Antibody Fv variants against a chemoreceptor zinc-binding domain-containing protein

The target is a chemoreceptor zinc-binding domain-containing protein from Cytophagales.

Target sequence: MNSQELKQDFESARIRHVHFKSRLRSFLFGNGGDEELLRDPELCSLGQWITSQLRGSGPYAHLPEARRFDQEHVRMHREASRLIDLYQAGRADEALTGFGPLQELADEMVGLLQTMEAKLRTEA

Starting Fv, numbered sequentially along each chain: VH: QVQLQQSGPRLVRPSQTLSLTCAISGDSVSNRAVFWSWIRQSPSRGLEWLGRTYYRSSWNNDYAVSVKSRITVNPDTSRNQFTLQLNSVTPEDTALYYCARLSIDTVAFDIWGQGTLVTVSS VL: QSALTQPASVSGSPGQSITISCTGTSSNPLLGVFVSWYQQHPDKAPKVLLYEVKERLSGVSSRFSGSKSGNTASLTISGLQAEDQADYHCSSLASNKSMVFGGGTKLTVL

Structure prediction before any mutation:
């Protein structure tokens, strides 16, 4: 994979990550909706990227950060499920407060993407 | 470029209805990623959010508790605008009225109208 | 009384840094990361500077930065310039999904 293809693939992952956060905000502020996409890491578009690129025979599966990223992504969905449960129980202030810890996970995940991309550039 | 253009009368008598219009260009009042809001500003109260209209499967409204019994915010999809009606006004409703767009992606008012100073006086 | 608490005024000299606080109240605590900051010059509509506590809108100078600790958010303006003289408002999302504002802070550049 050349440097341009690598950059494009990791930018795709960043975009999918932003889309997840936007969908969670839309759910918590709107009428609800596709909560299964927020709860299940295998249904989200970032989860599909993880499955193809970071697992098994994927091109980045050899990196230790790939497992960490996958684990943090599962943890992020667990956190989102907790916020959805709070919201549905009428505890909206606790759900909104919980965005802080979720943002910390999201920031860590961006850092892992940056680290993986940098390591792969040195392997080329 | 998204712009909000306000119109409506600047003088309203007590007990009458204050009515303002916010015309939207560069965006749709039916945009599902935003809320269309009214905010007013006075020396005694600062900025005060009054309410909003937004489209999520259907049209929805949320209103500030302080004005909930008197306020209506309506979309007009054919004219690509939204309106404020505030009933039974008193001199305490004298303020600079703004329409504004709240973006879901930022949870911030990223586009504001030019403002309309409304005086409630006999 | 305003839903969020801001100092009524702050002042600073050109080139200095100043900080404006925004504190939640018992009825309107600051929830999560949903704090935004607005600059308002005389006779102008407010203009958003920051969202989600610290994120700058495109085109906003890096001299504007934000932070939050517990129930208090802060806007910091470094390298103070004459054109920074304005009113500054914080806003937050309430648990009932309404938006609430601070009372505003007048910044004077001396």

All structures and binding outcomes here are computed predictions, not measurements.

The first trial makes the change heavy V107I in CDR-H3, where the valine rests against target F29. The change is predicted to make the Fv bind more tightly than the starting design, and the variant becomes the reference, the best design so far and the basis for the next trial. The isoleucine keeps target F29 and also reaches target R25, while light V33 loses contact with target F99. The extra carbon probably fills space beside the aromatic ring and the aliphatic stem of the arginine.

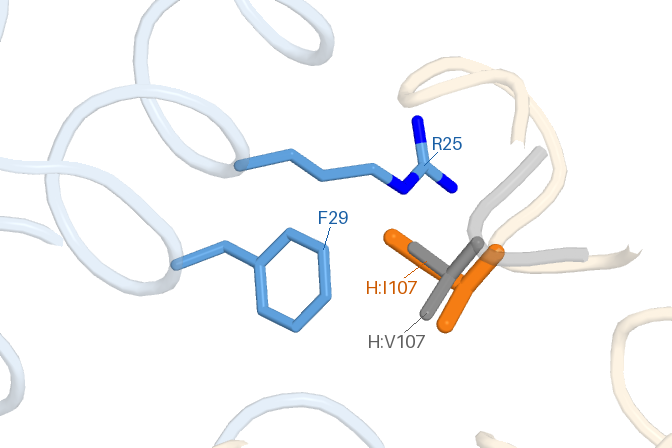
Heavy V107I with target R25 and F29, showing the old side chain in gray, the new one in orange and target residues in blue. These views use one predicted model apiece and draw its polar contacts as dashes; the text follows the consensus of the predictions, so the two can differ.

Trial 2 introduces light L31K in CDR-L1, where the leucine lies against target D93 and L96. This yields a looser predicted binder, and the reference stands. The variant cannot be placed on the target with confidence, so its contacts are unknown. Lysine could in principle pair with target D93, but any such attraction apparently fails to make up for the leucine's packing.

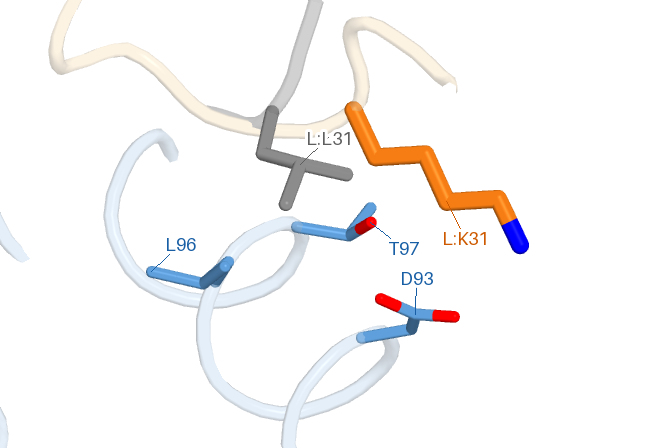
Light L31K with target D93, L96 and T97.

Trial 3 tests light F34D, replacing a CDR-L1 ring that contacts target L96 and F99. The change greatly loosens the modelled grip and is discarded. No reliable pose emerges. A likely cause is that aspartate removes a broad nonpolar surface and puts a charge beside hydrophobic side chains, where shedding its bound water is costly.

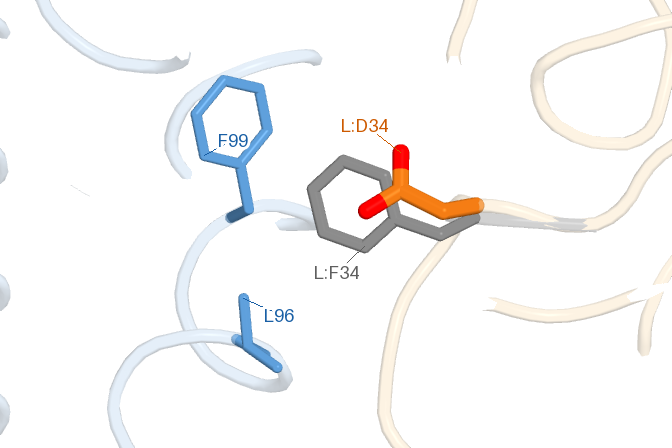
Light F34D, laid onto the earlier design's pose, with target L96 and F99.

Trial 4 combines heavy D105E/light L57P. The CDR-H3 aspartate hydrogen-bonds to target S22, whereas the CDR-L2 leucine has no persistent contact with the target. Together the changes are predicted to make the Fv stick more tightly, and both enter the reference. Heavy E105 now hydrogen-bonds through its backbone to target R25, and light P57 still lacks a stable contact. Light V33 gains target F99 and Q103, while heavy I104 loses target F29 and heavy I107 loses target R25. The longer acid may sit better near the arginine, or the proline may stiffen its loop, but the trial does not separate the two.

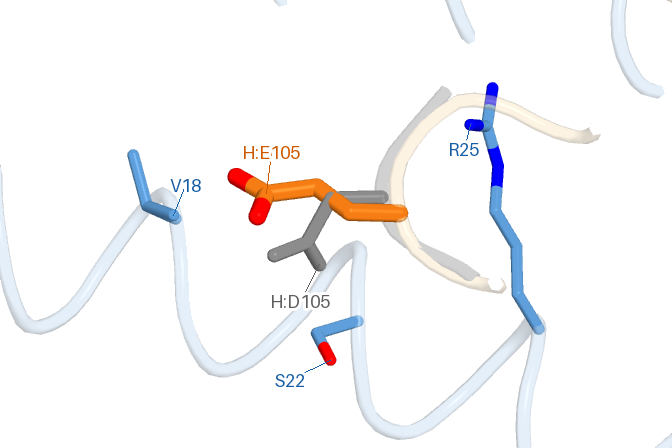
Heavy D105E with target V18, S22 and R25.

Trial 5 makes heavy A33K at a CDR-H1 position that does not consistently touch the target. The result is a weaker predicted binder, so alanine stays. The lysine only grazes target H19, and contacts are lost between heavy R52 and target F29 and between light K97 and target Y87. The long, charged side chain seems to unsettle existing packing while adding little of its own.

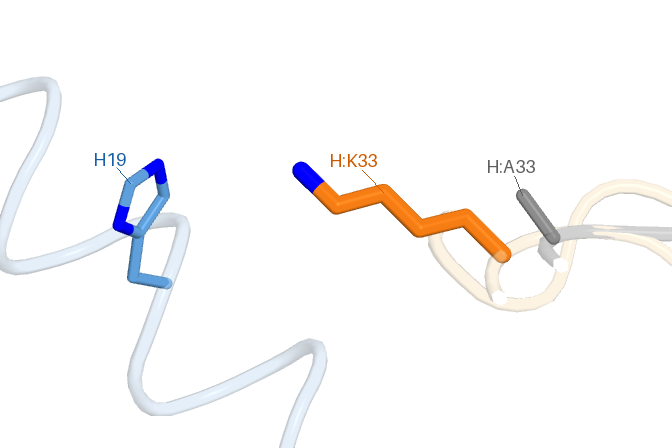
Heavy A33K with target H19.

Trial 6 applies light S98I/M99S to CDR-L3, where neither residue has a lasting target contact. Grafting the pair onto the reference sharply weakens its predicted hold, and neither is kept. The variant has no dependable pose, and direct contacts do not explain the loss. One or both of the original residues may support the loop's shape.

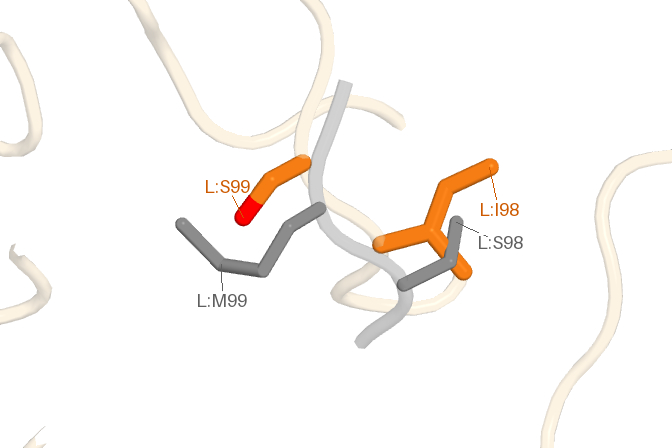
Light S98I/M99S, with no target residue close enough to be drawn.

Trial 7 pairs heavy S57N/light E52S. The CDR-H2 serine just brushes target N31, while the CDR-L2 glutamate forms salt bridges with target K21 and R25. The Fv is predicted to bind far less tightly, and the reference is unchanged. The new pose is uncertain. Removing an acid that faces basic target residues is a plausible cause, although the heavy-chain change may contribute.

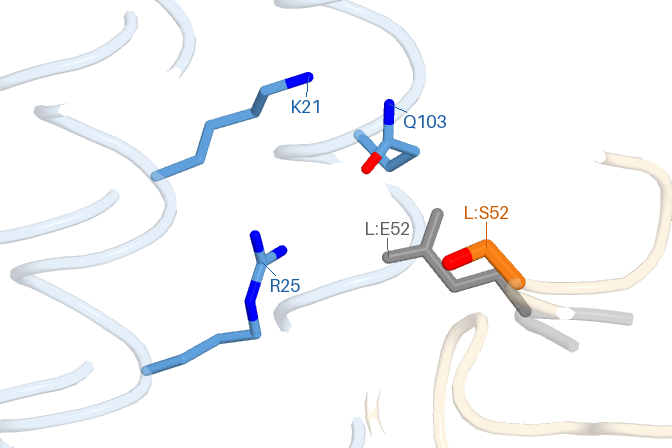
Light E52S with target K21, R25 and Q103.

Trial 8 tests light K97N in CDR-L3. The lysine lies along target L28, F29 and Y87, and hydrogen-bonds to target Y87 and the backbone of target L28. The change yields a much looser computed binder and is dropped. No trustworthy pose is available, but asparagine is probably too short to reproduce either the packing of the lysine's stem or the bonds at its tip.

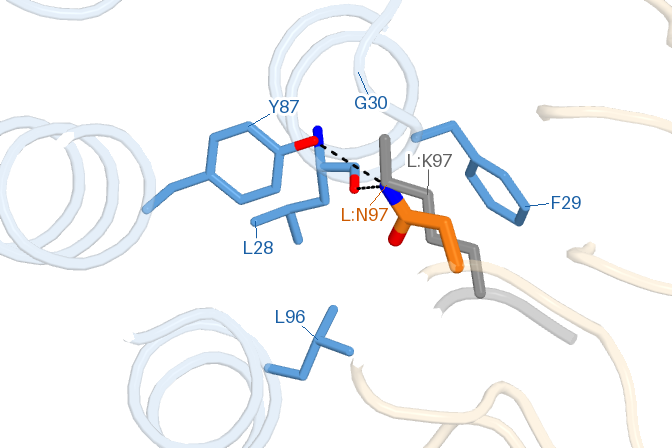
Light K97N with target L28, F29, G30, Y87 and L96.

Trial 9, light L31M, returns to the leucine beside target D93 and L96. The modelled grip loosens greatly, and leucine is retained. The variant's placement is unresolved. Since methionine is nonpolar and still fares poorly, hydrophobicity alone seems insufficient here. Leucine's compact, branched shape, which both methionine and lysine lack, may be what suits the site.

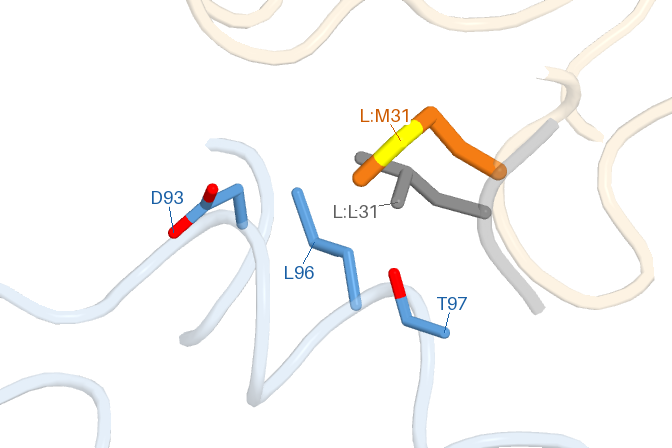
Light L31M with target D93, L96 and T97.

Trial 10 introduces heavy I104Y/I107W in CDR-H3, where the isoleucines contact target R25 and F29, respectively. The pair is expected to make the Fv stick much less tightly and is not carried forward. The new contacts cannot be assigned. The earlier gain from a small enlargement at heavy position 107 suggests some spare room, but perhaps too little for large rings. Either change could be responsible.

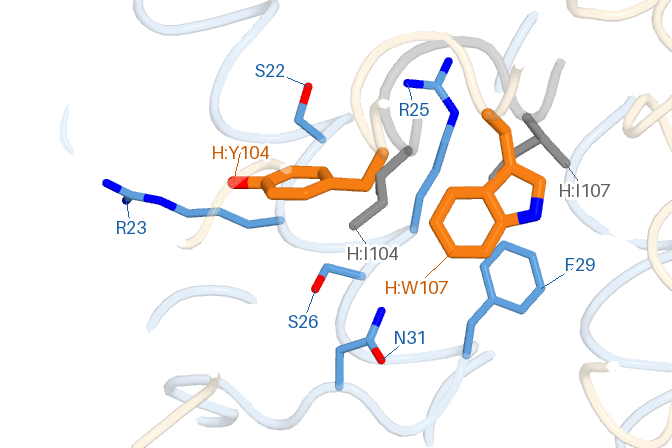
Heavy I104Y/I107W with target S22, R23, R25, S26, F29 and N31.

Trial 11 combines heavy R56Q/light L31K. The CDR-H2 arginine touches and hydrogen-bonds to target S26, and the leucine sits against target D93 and L96. The combination gives a looser predicted binder, leaving the reference in place. Heavy Q56 meets target G30 and bonds to the backbone of target N31, while light K31 moves to target T97. Elsewhere, heavy L102 gains target F29, light N96 bonds to target D93, and light K97 trades its bond to target Y87 for one to the backbone of target G30. Light V33 and S95 lose target Q103 and D93, respectively. Because light L31K is unfavorable alone, the glutamine's effect remains unclear.

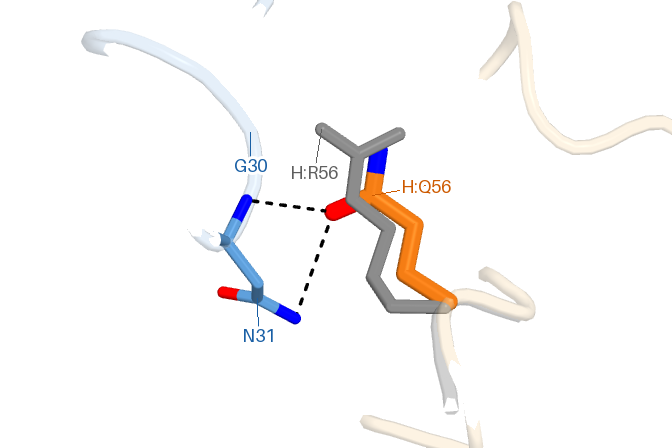
Heavy R56Q, with the old binder laid onto the new pose, beside target G30 and N31.

Trial 12 makes light N96V in CDR-L3, where the asparagine has no stable target contact. Grafting it onto the reference greatly improves the predicted grip, and this variant becomes the new reference. The valine nestles against target A92 and L96, and its backbone hydrogen-bonds to target D93. The pose also shifts. Heavy R32 and R56 gain hydrogen bonds to target N31 and heavy I104 regains target F29, while heavy R52 leaves target F29, heavy R56 loses its bond to target S26, and light L31 leaves target L96. A small branched hydrophobe probably anchors the loop on this nonpolar patch better than an amide can, and the reseating may add to the gain.

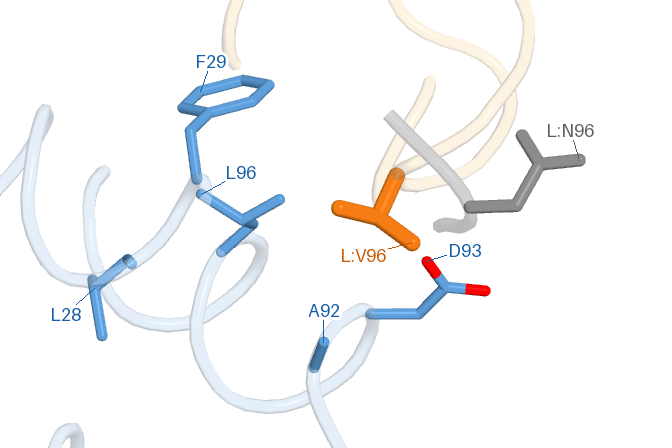
Light N96V with target L28, F29, A92, D93 and L96.

Trial 13 tests light L93V, shortening a CDR-L3 residue that rests on target F29. The Fv is predicted to bind about as tightly as before, and the reference keeps leucine. The valine only skims target F29, but light F34 now contacts that ring, which may offset the lost packing.

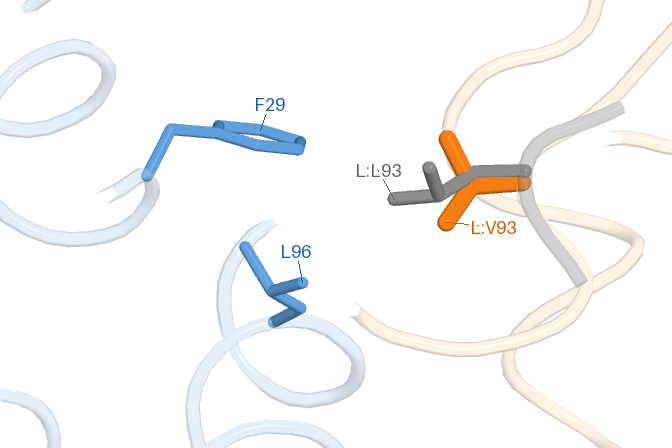
Light L93V with target F29 and L96.

Trial 14 introduces light P29H in CDR-L1, where the proline sits against target T97. This yields a weaker modelled binder and is not adopted. The histidine scarcely reaches target T97, although light L30 picks up that contact. Proline's compact ring may fit more closely, or its rigidity may help hold the loop in position.

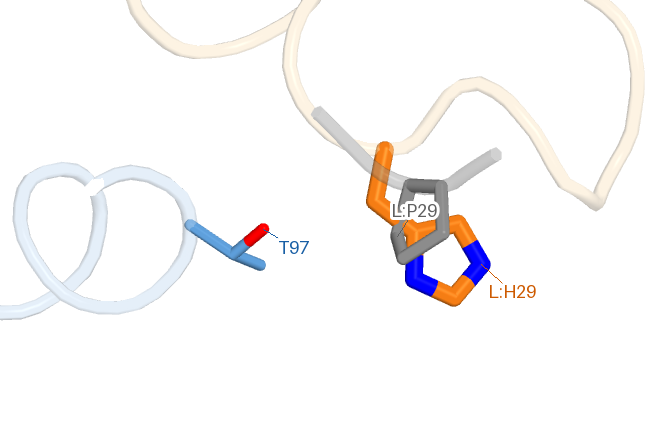
Light P29H with target T97.

Trial 15 makes heavy R56S, replacing the arginine that now lies against and hydrogen-bonds to target N31. The predicted grip loosens, so arginine stays. Serine still bonds to target N31 and adds a bond to the backbone of target G30, but the packing is gone. Hydrogen bonds alone apparently do not replace the surface that the long side chain provides.

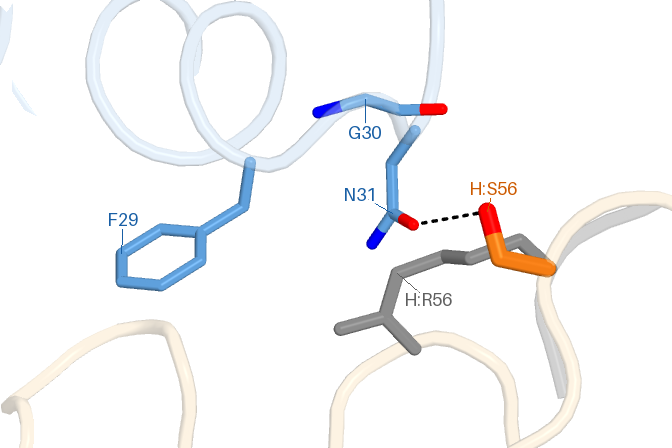
Heavy R56S with target F29, G30 and N31.

Trial 16 pairs heavy R56P/light L30W, altering the same arginine at target N31 and a CDR-L1 leucine that contacts target L96. The Fv is predicted to stick far less tightly, and both changes are discarded. The proline touches target N31 without a hydrogen bond, and the tryptophan spreads across target D93, L96 and T97. Light V96 gains packing against target D93, while heavy E105 loses a hydrogen bond to target S22. Losing the arginine probably contributes, as in the previous trial, but loop strain from proline or crowding by tryptophan could add to the cost.

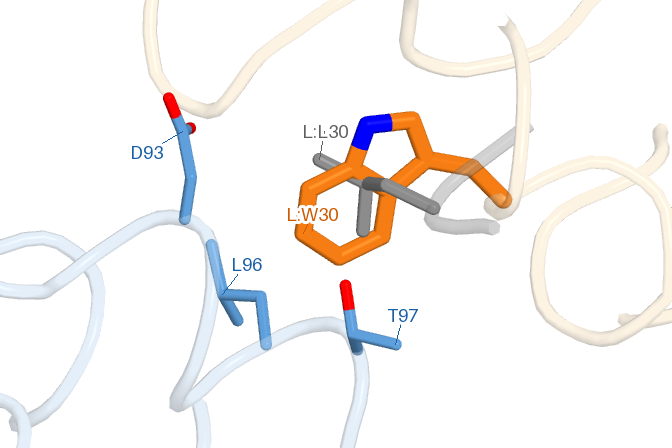
Light L30W with target D93, L96 and T97.

Trial 17 tests light S95Y in CDR-L3, where the serine makes only glancing contact with target D93. The change gives a much looser predicted binder, and the reference stands. The variant has no well-defined pose. Tyrosine may be too bulky for this part of the loop and could dislodge the adjacent light V96.

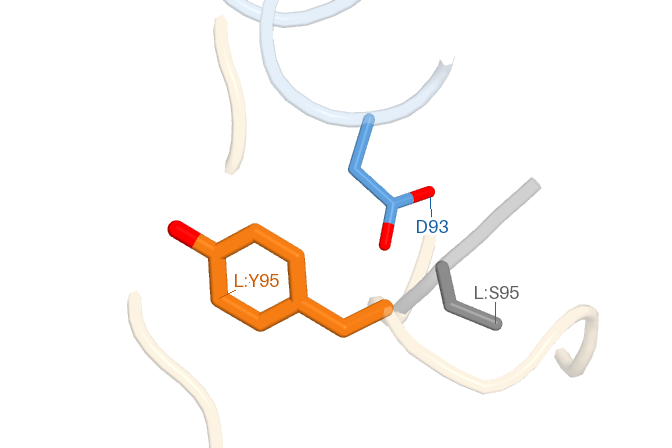
Light S95Y, laid onto the earlier design's pose, with target D93.

The best design overall comes from trial 12 and carries heavy D105E/V107I and light L57P/N96V. It is predicted to bind far better than the starting Fv, with moderate confidence in the modelled interface.

Final sequence: VH: QVQLQQSGPRLVRPSQTLSLTCAISGDSVSNRAVFWSWIRQSPSRGLEWLGRTYYRSSWNNDYAVSVKSRITVNPDTSRNQFTLQLNSVTPEDTALYYCARLSIETIAFDIWGQGTLVTVSS VL: QSALTQPASVSGSPGQSITISCTGTSSNPLLGVFVSWYQQHPDKAPKVLLYEVKERPSGVSSRFSGSKSGNTASLTISGLQAEDQADYHCSSLASVKSMVFGGGTKLTVL

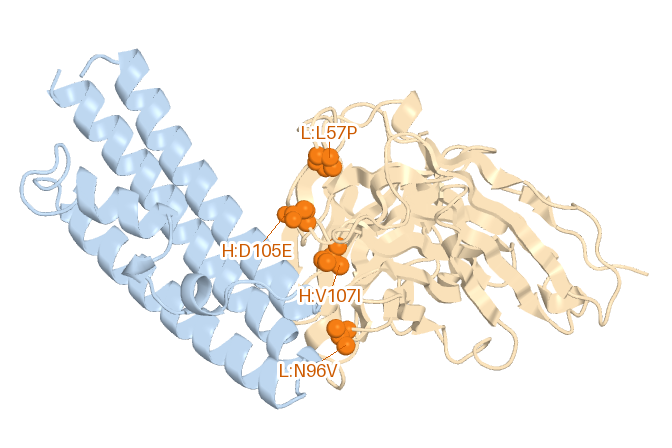
The whole final complex, with the target in pale blue, the binder in pale orange and the side chains that differ from the start as orange spheres.

The predictions favor a binder that covers target F29, A92, L96 and F99 with closely fitting nonpolar side chains. Heavy F35, I104 and I107 and light L93 surround target F29, with isoleucine preferred to valine at heavy 107 and valine tolerated at light 93. Light F34 supplies an aromatic face for target L96 and F99, and light P29 suits the neighboring target T97. The largest predicted gain comes from a small branched hydrophobe at light 96, against target A92 and L96.

Around this core, the favored design places acids at light 52 and heavy 105, both salt-bridged to target R25 in the final model, and pairs light K54 with target D107, although none of these positions is tested alone. Long side chains are preferred at heavy 56, where arginine meets target N31, and at light 97. Lysine at light 97 and leucine at light 31 both matter before the pose shifts, though neither is among the final model's main contacts.

The predictions disfavor a charge in place of light F34, lysine at heavy 33, unbranched replacements for light L31 and a bulky ring at light 95. They also disfavor paired aromatics at heavy 104 and 107, and the joint change light S98I/M99S, even though those CDR-L3 residues make no lasting contact with the target.